# Nanobody substitutions against a Bacillaceae cupin

The target is a cupin from Bacillaceae, possibly one domain of the protein: MEKRSIKEAMEFNEDRFSKVDVFKTKNGTLFMLNFLPNQQMPAHNHPGYELYLHVTKGSGTFTIDGNDAEVEKNDVVHVAGDEQLSFRNTGENPVSIYVTMSRVKE

The starting nanobody (both chains are numbered sequentially): QVQLVESGGGLVQAGGSLRLSCVVSGSTFSNRRMGWYRQAPGKQRELVAAINAKGKLTYVDSVKGRFTISKDNAKKTVYLQMNSLKPEDTADYFCNLMLDTREARFVWGQGTQVTVSS

Folding the sequences together gives this model.
Amino acid sequence: MEKRSIKEAMEFNEDRFSKVDVFKTKNGTLFMLNFLPNQQMPAHNHPGYELYLHVTKGSGTFTIDGNDAEVEKNDVVHVAGDEQLSFRNTGENPVSIYVTMSRVKE
Amino acid sequence: QVQLVESGGGLVQAGGSLRLSCVVSGSTFSNRRMGWYRQAPGKQRELVAAINAKGKLTYVDSVKGRFTISKDNAKKTVYLQMNSLKPEDTADYFCNLMLDTREARFVWGQGTQVTVSS
């Protein structure tokens, strides 16, 4: 049994958004994304995986296949692996997003 | 307690210049990320420019080439030099300071109004 705190993965980088792993296994990765104001993650997808994005701090807007989803703390968004996902912190507050990324069996 | 006080706002005609100042009092100033933000009526407060702990500068696209952020560690002051001002730059301008990178806690000033007339 291993225990880790996602609170300890809340670490901001002044130059670009940060990605901090919490757990990494053969079947998936659990990690935190941290965005200071004006930081962004460019659009991309995750073939072979599915994602649950948990907003743990702040608020913002995901763009998923060109469609915006406004989110705030405690919201959870599901993203299929073939969907294009991006995020930009356009607000004044820091944003942290806890991501569970799991391999999809075929 | 850390306190931030902005000054230098005012009324200026389009094409003009203003220099905003943000004086930090209280605890430690040096090696902290500081930023200037603005809030136009009816809009969210947005980043304008930032200077990180290592002195790296960040600007939003709408102000690149017109605005310059700088700091004077001896005076515990961060400046925003605003040149070639446009009516769309009209806003309340706020400075902030980041206390730490673990939680990204910010301290804010009260703001200074900039009005750019056409």
């Amino acid at each position: 049994m291993e225990k880790r705190s996602i609170k300890e993965a809340m670490e901001f980088n002044e130059d670009r958004f940060s990605k901090v792993d919490v757990f990494k296994t053969k079947n998936g990765t659990l990690f935190m994304l941290n965005f200071l104001p004006n930081q962004q993650m460019p659009a991309h997808n995750h073939p072979g995986y599915e994602l649950y994005l948990h907003v743990t701090k702040g608020s913002g807007t995901f763009t998923i296949d060109g469609n915006d989803a406004e989110v705030e703390k405690n919201d959870v968004v599901h993203v299929a692996g073939d969907e294009q996902l991006s995020f930009r912190n356009t607000g004044e507050n820091p944003v942290s997003i806890y991501v569970t990324m799991s391999r999809v069996k075929e | 307690q850390v306190q931030l006080v902005e000054s230098g706002g005012g009324l200026v005609q389009a094409g003009g210049s203003l220099r905003l100042s943000c004086v930090v009092s209280g605890s430690t100033f040096s090696n902290r990320r500081m930023g200037w933000y603005r809030q136009a009526p009816g809009k969210q407060r947005e980043l304008v420019a930032a200077i990180n702990a290592k002195g790296k500068l960040t600007y939003v696209d709408s102000v690149k080439g017109r605005f310059t952020i700088s700091k004077d560690n001896a005076k515990k002051t961060v400046y925003l030099q605003m040149n070639s001002l446009k009516p769309e730059d009209t806003a309340d301008y706020f400075c902030n300071l980041m206390l730490d990178t673990r939680e990204a806690r910010f301290v804010w000033g009260q703001g200074t109004q900039v009005t750019v007339s056409s």

All structures and binding effects here are model predictions, and none is an experimental finding.

## 1. F29I, K56R, D100G

In the starting binder, F29 (CDR1) and D100 (CDR3) have no lasting contact with the target, and K56 (CDR2) only grazes the target's D15. Together, these substitutions probably make no difference to predicted binding.

R56 lies against D15 and forms a salt bridge with it, while I29 and G100 stay out of contact. The contacts do not explain why the added bridge brings no gain. The starting design remains the running best.

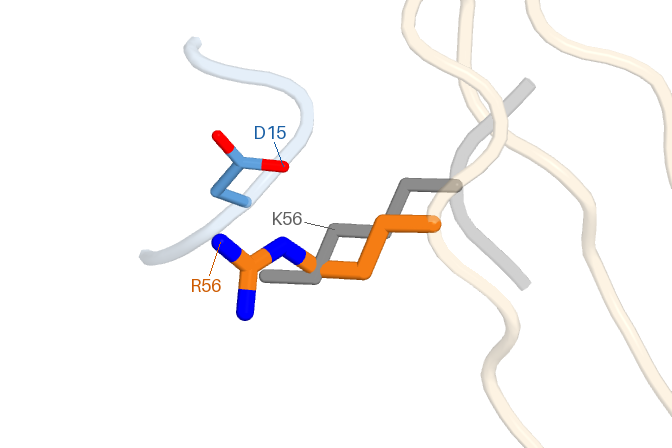
K56R beside the target's D15, with the old side chain in gray, the new one in orange and the target in blue. Only one of the repeated predictions is pictured each time, with dashes for its possible hydrogen bonds; the text goes by what most predictions agree on, which may be fewer bonds.

## 2. M98R, T101Y

Both positions are in CDR3. M98 rests on the target's E14 and L36, and T101 shares a backbone-to-backbone hydrogen bond with the target's F12. The binder with M98R and T101Y is predicted to underperform the running best by a wide margin.

It has no reliable placement on the target. A charge next to hydrophobic L36 may be costly, or tyrosine may crowd the backbone pairing. Neither substitution is kept.

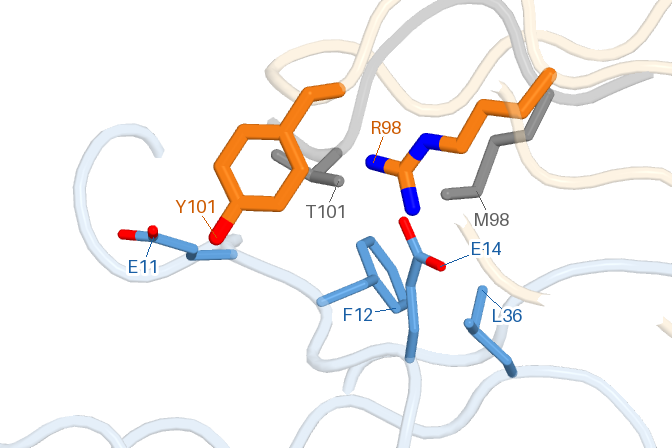
T101Y and M98R overlaid on the earlier pose, near the target's E11, F12, E14 and L36.

## 3. R33L, T58K, E103D

R33 (CDR1) leans on the target's L36, T58 (CDR2) brushes its N38, and E103 (CDR3) lies against its M10. The computed read on this set: probably a large loss in affinity.

No dependable pose emerges, so the cause is unclear. Leucine and aspartate are shorter than the residues they replace and may fail to reach the same partners. The set is dropped.

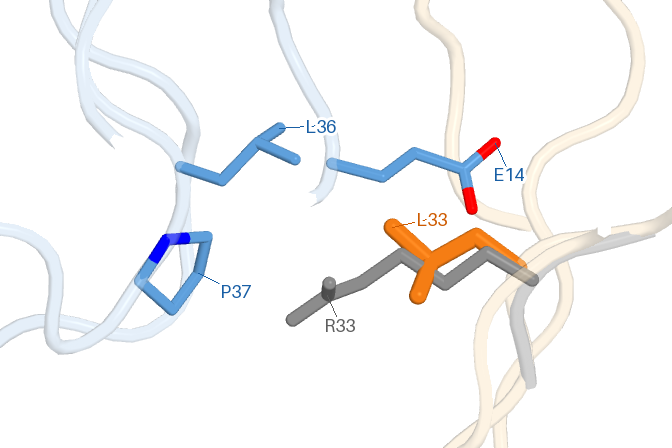
R33L superimposed on the earlier pose, with the target's E14, L36 and P37.

## 4. N52F, T58F, T101S, F106Y

In CDR2, N52 touches the target's E14 and hydrogen-bonds to its D15, while T58 skims its N38. In CDR3, T101 pairs with the backbone of the target's F12, and F106 sits on its P37 and P94. Under these substitutions, predicted affinity goes down sharply.

The binding mode becomes uncertain. Two new rings may crowd CDR2, and tyrosine adds a polar hydroxyl near the prolines, but the effects cannot be separated. The running best is unchanged.

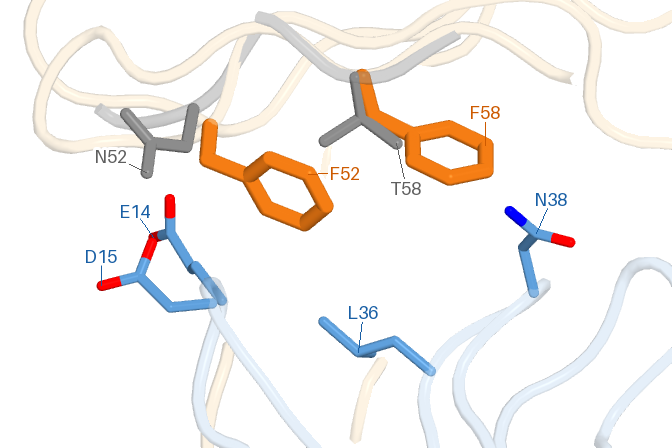
N52F and T58F placed on the earlier pose, alongside the target's E14, D15, L36 and N38.

## 5. R102Y, A104V, F106E

In CDR3, R102 hydrogen-bonds to the backbone of the target's helical E8 and forms a salt bridge with its E11. A104 nestles against the target's F12 and P94, and F106 covers its P37 and P94. These substitutions probably impair predicted binding severely.

The variant finds no convincing position and is discarded. It removes a positive charge from an acidic patch and puts a negative one on a nonpolar patch, and either could be responsible. Valine may also be too bulky.

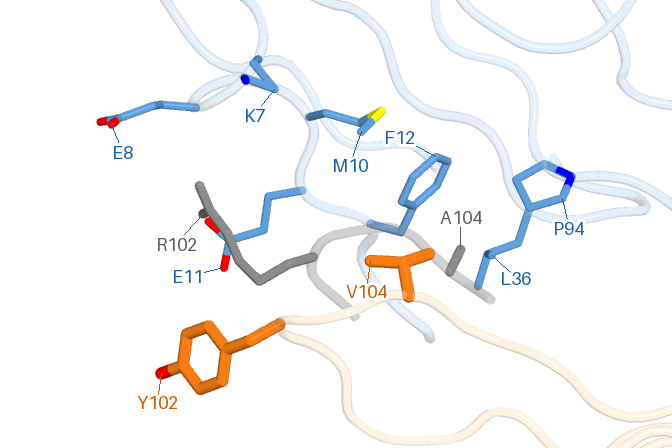
R102Y and A104V overlaid on the earlier pose, near the target's E8, E11, F12 and P94.

## 6. E103R, F106Y

The binder's E103 contacts the target's M10, and its F106 contacts the target's P37 and P94. The binder with E103R and F106Y is expected to fall far short of the running best.

Its placement is unresolved, and it is set aside. F106Y also appears in step 4, which casts suspicion on the hydroxyl, although the charge reversal at 103 could account for this result by itself.

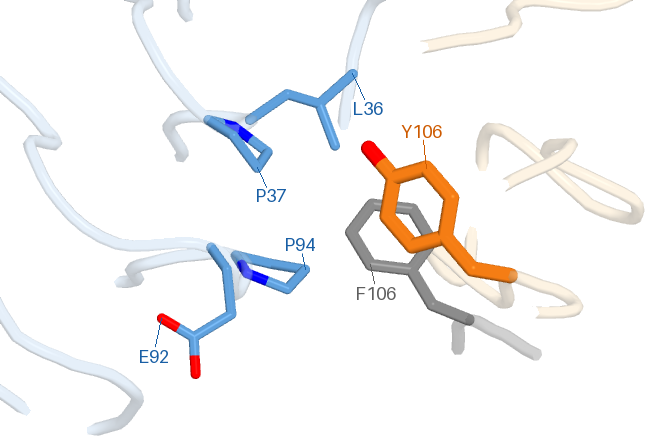
F106Y with the target's L36, P37, E92 and P94.

## 7. R33Q, N52F

The binder's R33 rests on the target's L36, and its N52 meets the target's E14 and hydrogen-bonds to D15. The read on this pair: probably no real difference in predicted affinity.

The nanobody, however, adopts a different pose. Q33 lies on the target's H44 and hydrogen-bonds to both the backbone and side chain of N45, while F52 sits against the target's A43, H44 and Q84. The tie therefore says little about how either residue suits the original site. Neither is carried forward.

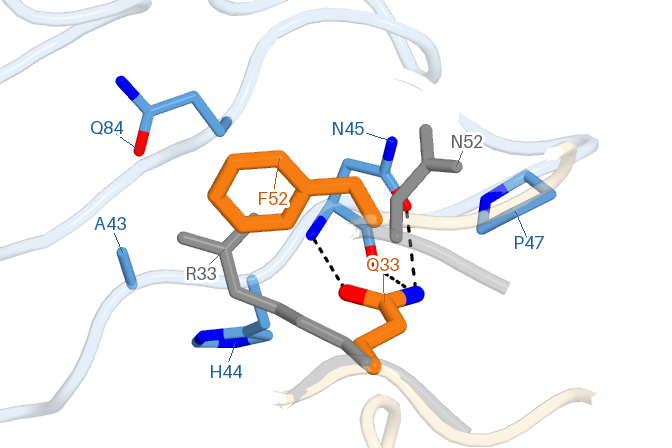
N52F and R33Q by the target's A43, H44, N45 and Q84, with the old binder overlaid on the new pose.

## 8. R33H, N52H, A104E, F106W

R33 touches the target's L36, and N52 engages its E14 and D15. A104 and F106 share the nonpolar surface formed by the target's F12, P37 and P94. Under these substitutions, computed affinity drops steeply.

No trustworthy pose is found. Burying glutamate against F12 is a plausible cause, as is the size of tryptophan, though the histidines may contribute. All are dropped.

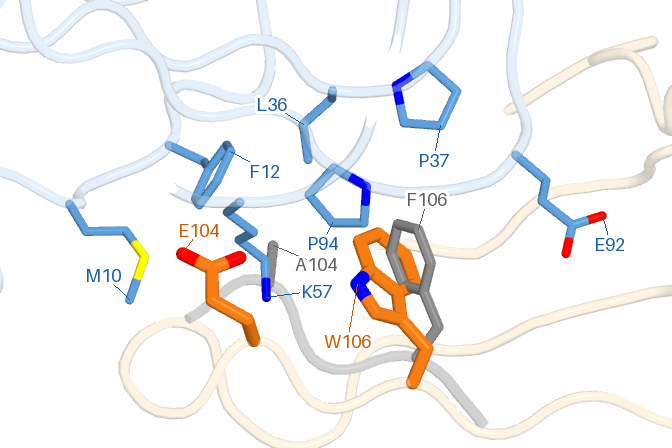
A104E and F106W superimposed on the earlier pose, among the target's F12, L36, P37 and P94.

## 9. T101N, R102S, F106R

T101 pairs with the backbone of the target's F12, R102 holds its E8 and E11, and F106 lies over its P37 and P94. This combination probably impairs predicted binding a great deal.

The model cannot place it with confidence. Serine cannot form a salt bridge, and arginine is likely a poor replacement for a ring lying on prolines. The starting design is still the running best.

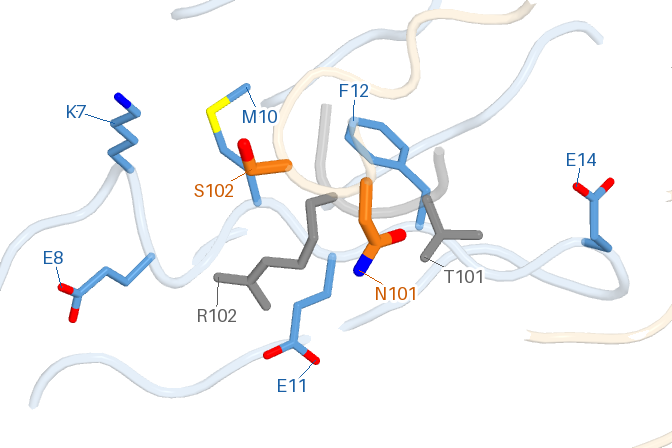
R102S and T101N near the target's E8, M10, E11 and F12.

## 10. R33Y, N52T, E103G

R33 leans on the target's L36, N52 contacts its E14 and hydrogen-bonds to its D15, and E103 lies against its M10. The binder with these substitutions is predicted to outbind the running best.

Y33 spans the target's E14 and L36, and T52 stays on E14 without the D15 bond. G103 makes a backbone-to-backbone hydrogen bond with M10. Elsewhere, the binder's K56 settles against D15 and its T101 gains a hydrogen bond to E11, while R102 loses its bonds to E8 and E11.

The broad tyrosine ring and a more flexible CDR3 may outweigh those losses, but the credit cannot be divided. This variant becomes the running best.

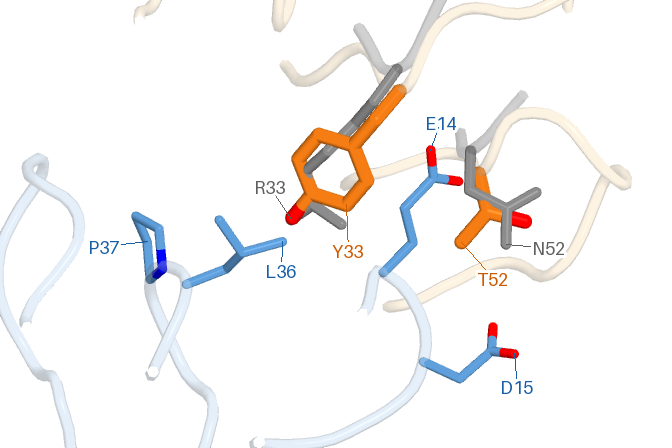
R33Y and N52T with the target's E14, D15, L36 and P37.

## 11. A53S, R102K

A53 (CDR2) hydrogen-bonds through its backbone to the target's E14. R102 now has only glancing contact with the target's E8, M10 and E11. The computed read on this pair: probably a gain in affinity.

S53 keeps the backbone bond and adds one from its hydroxyl to E14. K102 lies along E8, hydrogen-bonds to its backbone and forms a salt bridge with it, while the binder's K56 slips off D15. Both new side chains complement glutamate, so either may drive the gain. Both are carried forward.

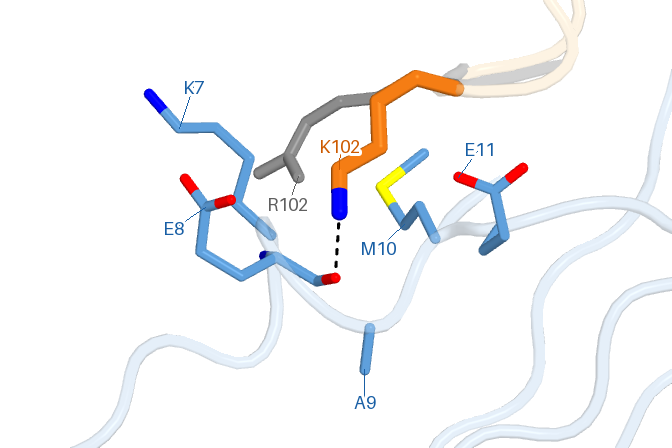
R102K beside the target's K7, E8, A9, M10 and E11.

## 12. T52S, S53T, T58V, F106S

T52 rests on the target's E14, and S53 hydrogen-bonds to it. T58 grazes the target's N38, and F106 covers its P37 and P94. Under these substitutions, predicted affinity goes down heavily.

S52 and T53 preserve the E14 contacts, and V58 still only brushes N38. S106, though, no longer holds the target. The binder also loses Y33's contact with L36, T101's backbone bond with F12 and K102's bridge to E8. Removing the phenyl ring is the likeliest cause, and it may loosen the wider interface. The step 11 design stays.

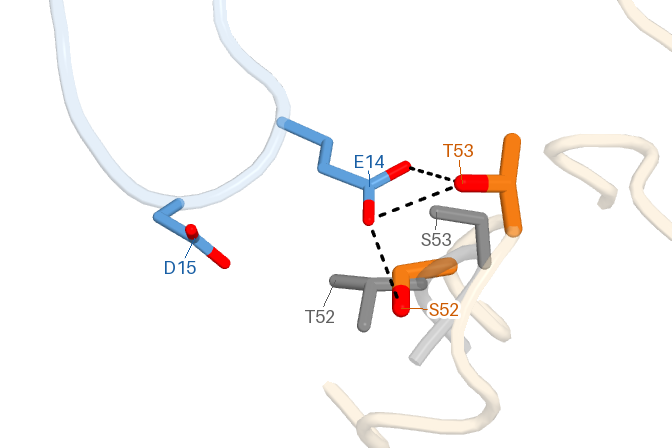
S53T and T52S next to the target's E14 and D15.

## 13. Y33R, T52N, K102R

These substitutions restore starting residues. Y33 lies on the target's E14 and L36, T52 on its E14, and K102 is anchored to its E8. The reversions probably impair predicted binding.

R33 touches the same partners as tyrosine, N52 regains the D15 hydrogen bond, and R102 bridges both E8 and E11 while keeping the bond to E8's backbone. The contacts do not explain the decline, which shows that added polar bonds need not help. The reversions are not kept.

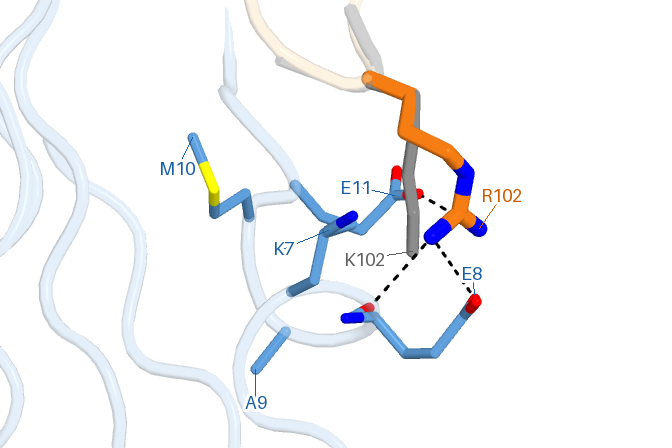
K102R with the target's K7, E8, M10 and E11.

## 14. F29V, Y33W, M34S, K56R

In CDR1, F29 and M34 have no persistent target contact, while Y33 spans the target's E14 and L36. K56 only skims the target's D15. The binder with these substitutions is expected to underperform the running best.

W33 keeps E14 but loses L36, and R56 rests on D15 with a salt bridge. V29 and S34 remain out of contact. The lost L36 contact may matter, or the smaller residues at 29 and 34 may support CDR1 less well. The running best is unchanged.

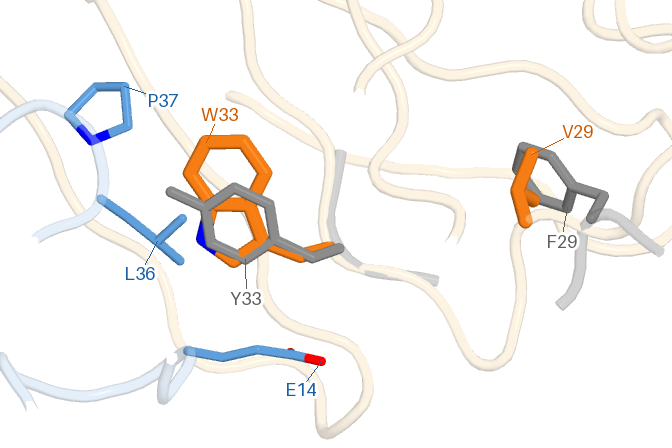
Y33W and F29V, shown with the target's E14, L36 and P37.

## 15. K56R, T58N, D100S, R105E

K56 and T58 lightly touch the target's D15 and N38, respectively. D100 and R105, in CDR3, make no stable target contact. The read on this set: probably a gain in predicted affinity.

R56 forms a salt bridge with D15, N58 still only grazes N38, and S100 and E105 stay clear of the target. The same bridge appears in steps 1 and 14 without a net gain, so it may not be the whole explanation. Indirect effects on CDR3 shape or charge are possible. The whole set enters the running best.

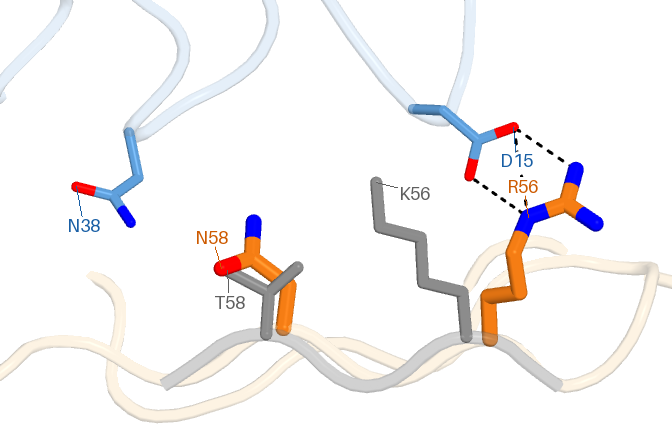
K56R and T58N near the target's D15 and N38.

## 16. Y33S, K102R

Y33 covers the target's E14 and L36. K102 lies along the target's E8, with a salt bridge and a hydrogen bond to its backbone. Under this pair, modelled affinity falls a long way.

S33 touches only E14, and the binder's framework W108 loses contact with the target's E92. R102 bridges E8 and E11 and keeps the backbone bond. Leaving L36 without its tyrosine cover is a likely cost, although K102R is also part of the decline in step 13. Neither is kept.

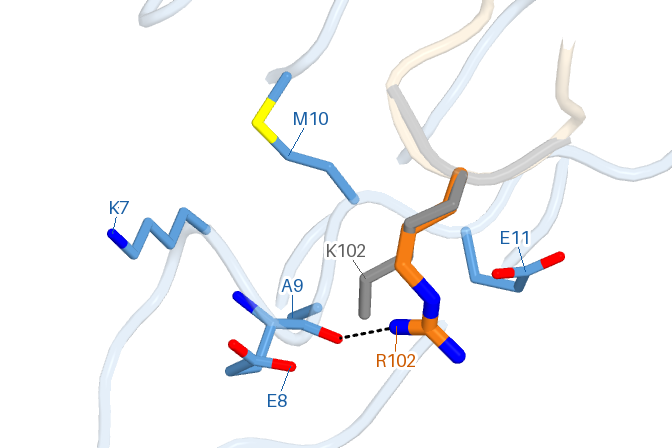
K102R alongside the target's E8, A9, M10 and E11.

## 17. T52H, M98Y

T52 sits against the target's E14, and M98 against both its E14 and L36. These substitutions probably impair predicted binding substantially.

The variant has no well-defined pose and is discarded. Two rigid rings around E14 may not fit where a small threonine and a flexible methionine do.

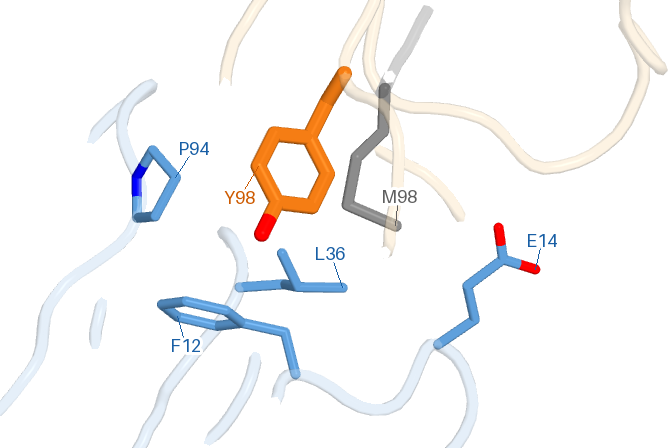
M98Y overlaid on the earlier pose, with the target's F12, E14, L36 and P94.

## What the predictions favor

The overall best is the step 15 design, which has a confidently modelled interface and is predicted to bind far better than the start. It carries R33Y, N52T, A53S, K56R, T58N, D100S, R102K, E103G and R105E.

Its sequence: QVQLVESGGGLVQAGGSLRLSCVVSGSTFSNRYMGWYRQAPGKQRELVAAITSKGRLNYVDSVKGRFTISKDNAKKTVYLQMNSLKPEDTADYFCNLMLSTKGAEFVWGQGTQVTVSS

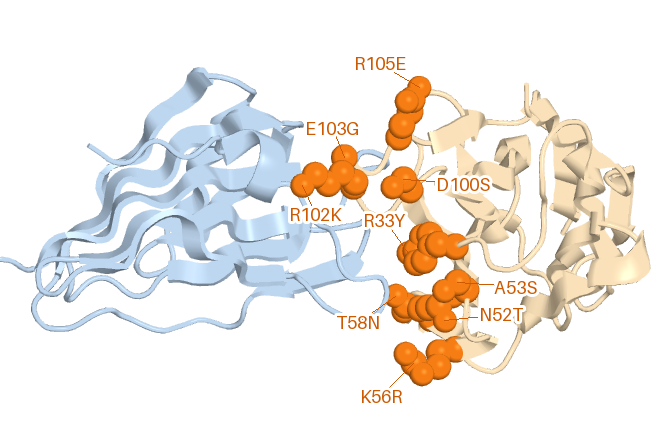
The final complex, with the target in pale blue, the binder in pale orange and side chains that differ from the start as orange spheres.

Every step changes several positions, so individual preferences are inferences. On the target's nonpolar loop surface, the predictions favor the binder's Y33 and M98 over L36, a small A104 against F12 and P94, and F106 over P37 and P94. The binder's framework extends this contact: Y37 and L47 meet P37, while R45 bridges the target's E92 and W108 rests on it.

Along the target's acidic stretch, they favor lysine at binder position 102 for E8, small hydroxyl-bearing residues at 52 and 53 for E14, and, less certainly, arginine at 56 for D15. The binder's T101 and G103 pair backbone to backbone with the target's F12 and M10. T101 also hydrogen-bonds to the target's E11, and G103 to its K57.

The predictions argue against replacing the binder's M98, T101, A104 or F106, since every variant that does so fares far worse. They also disfavor rings at 52 in this pose, residues at 33 that give up L36, and relying on extra salt bridges at the expense of nonpolar fit.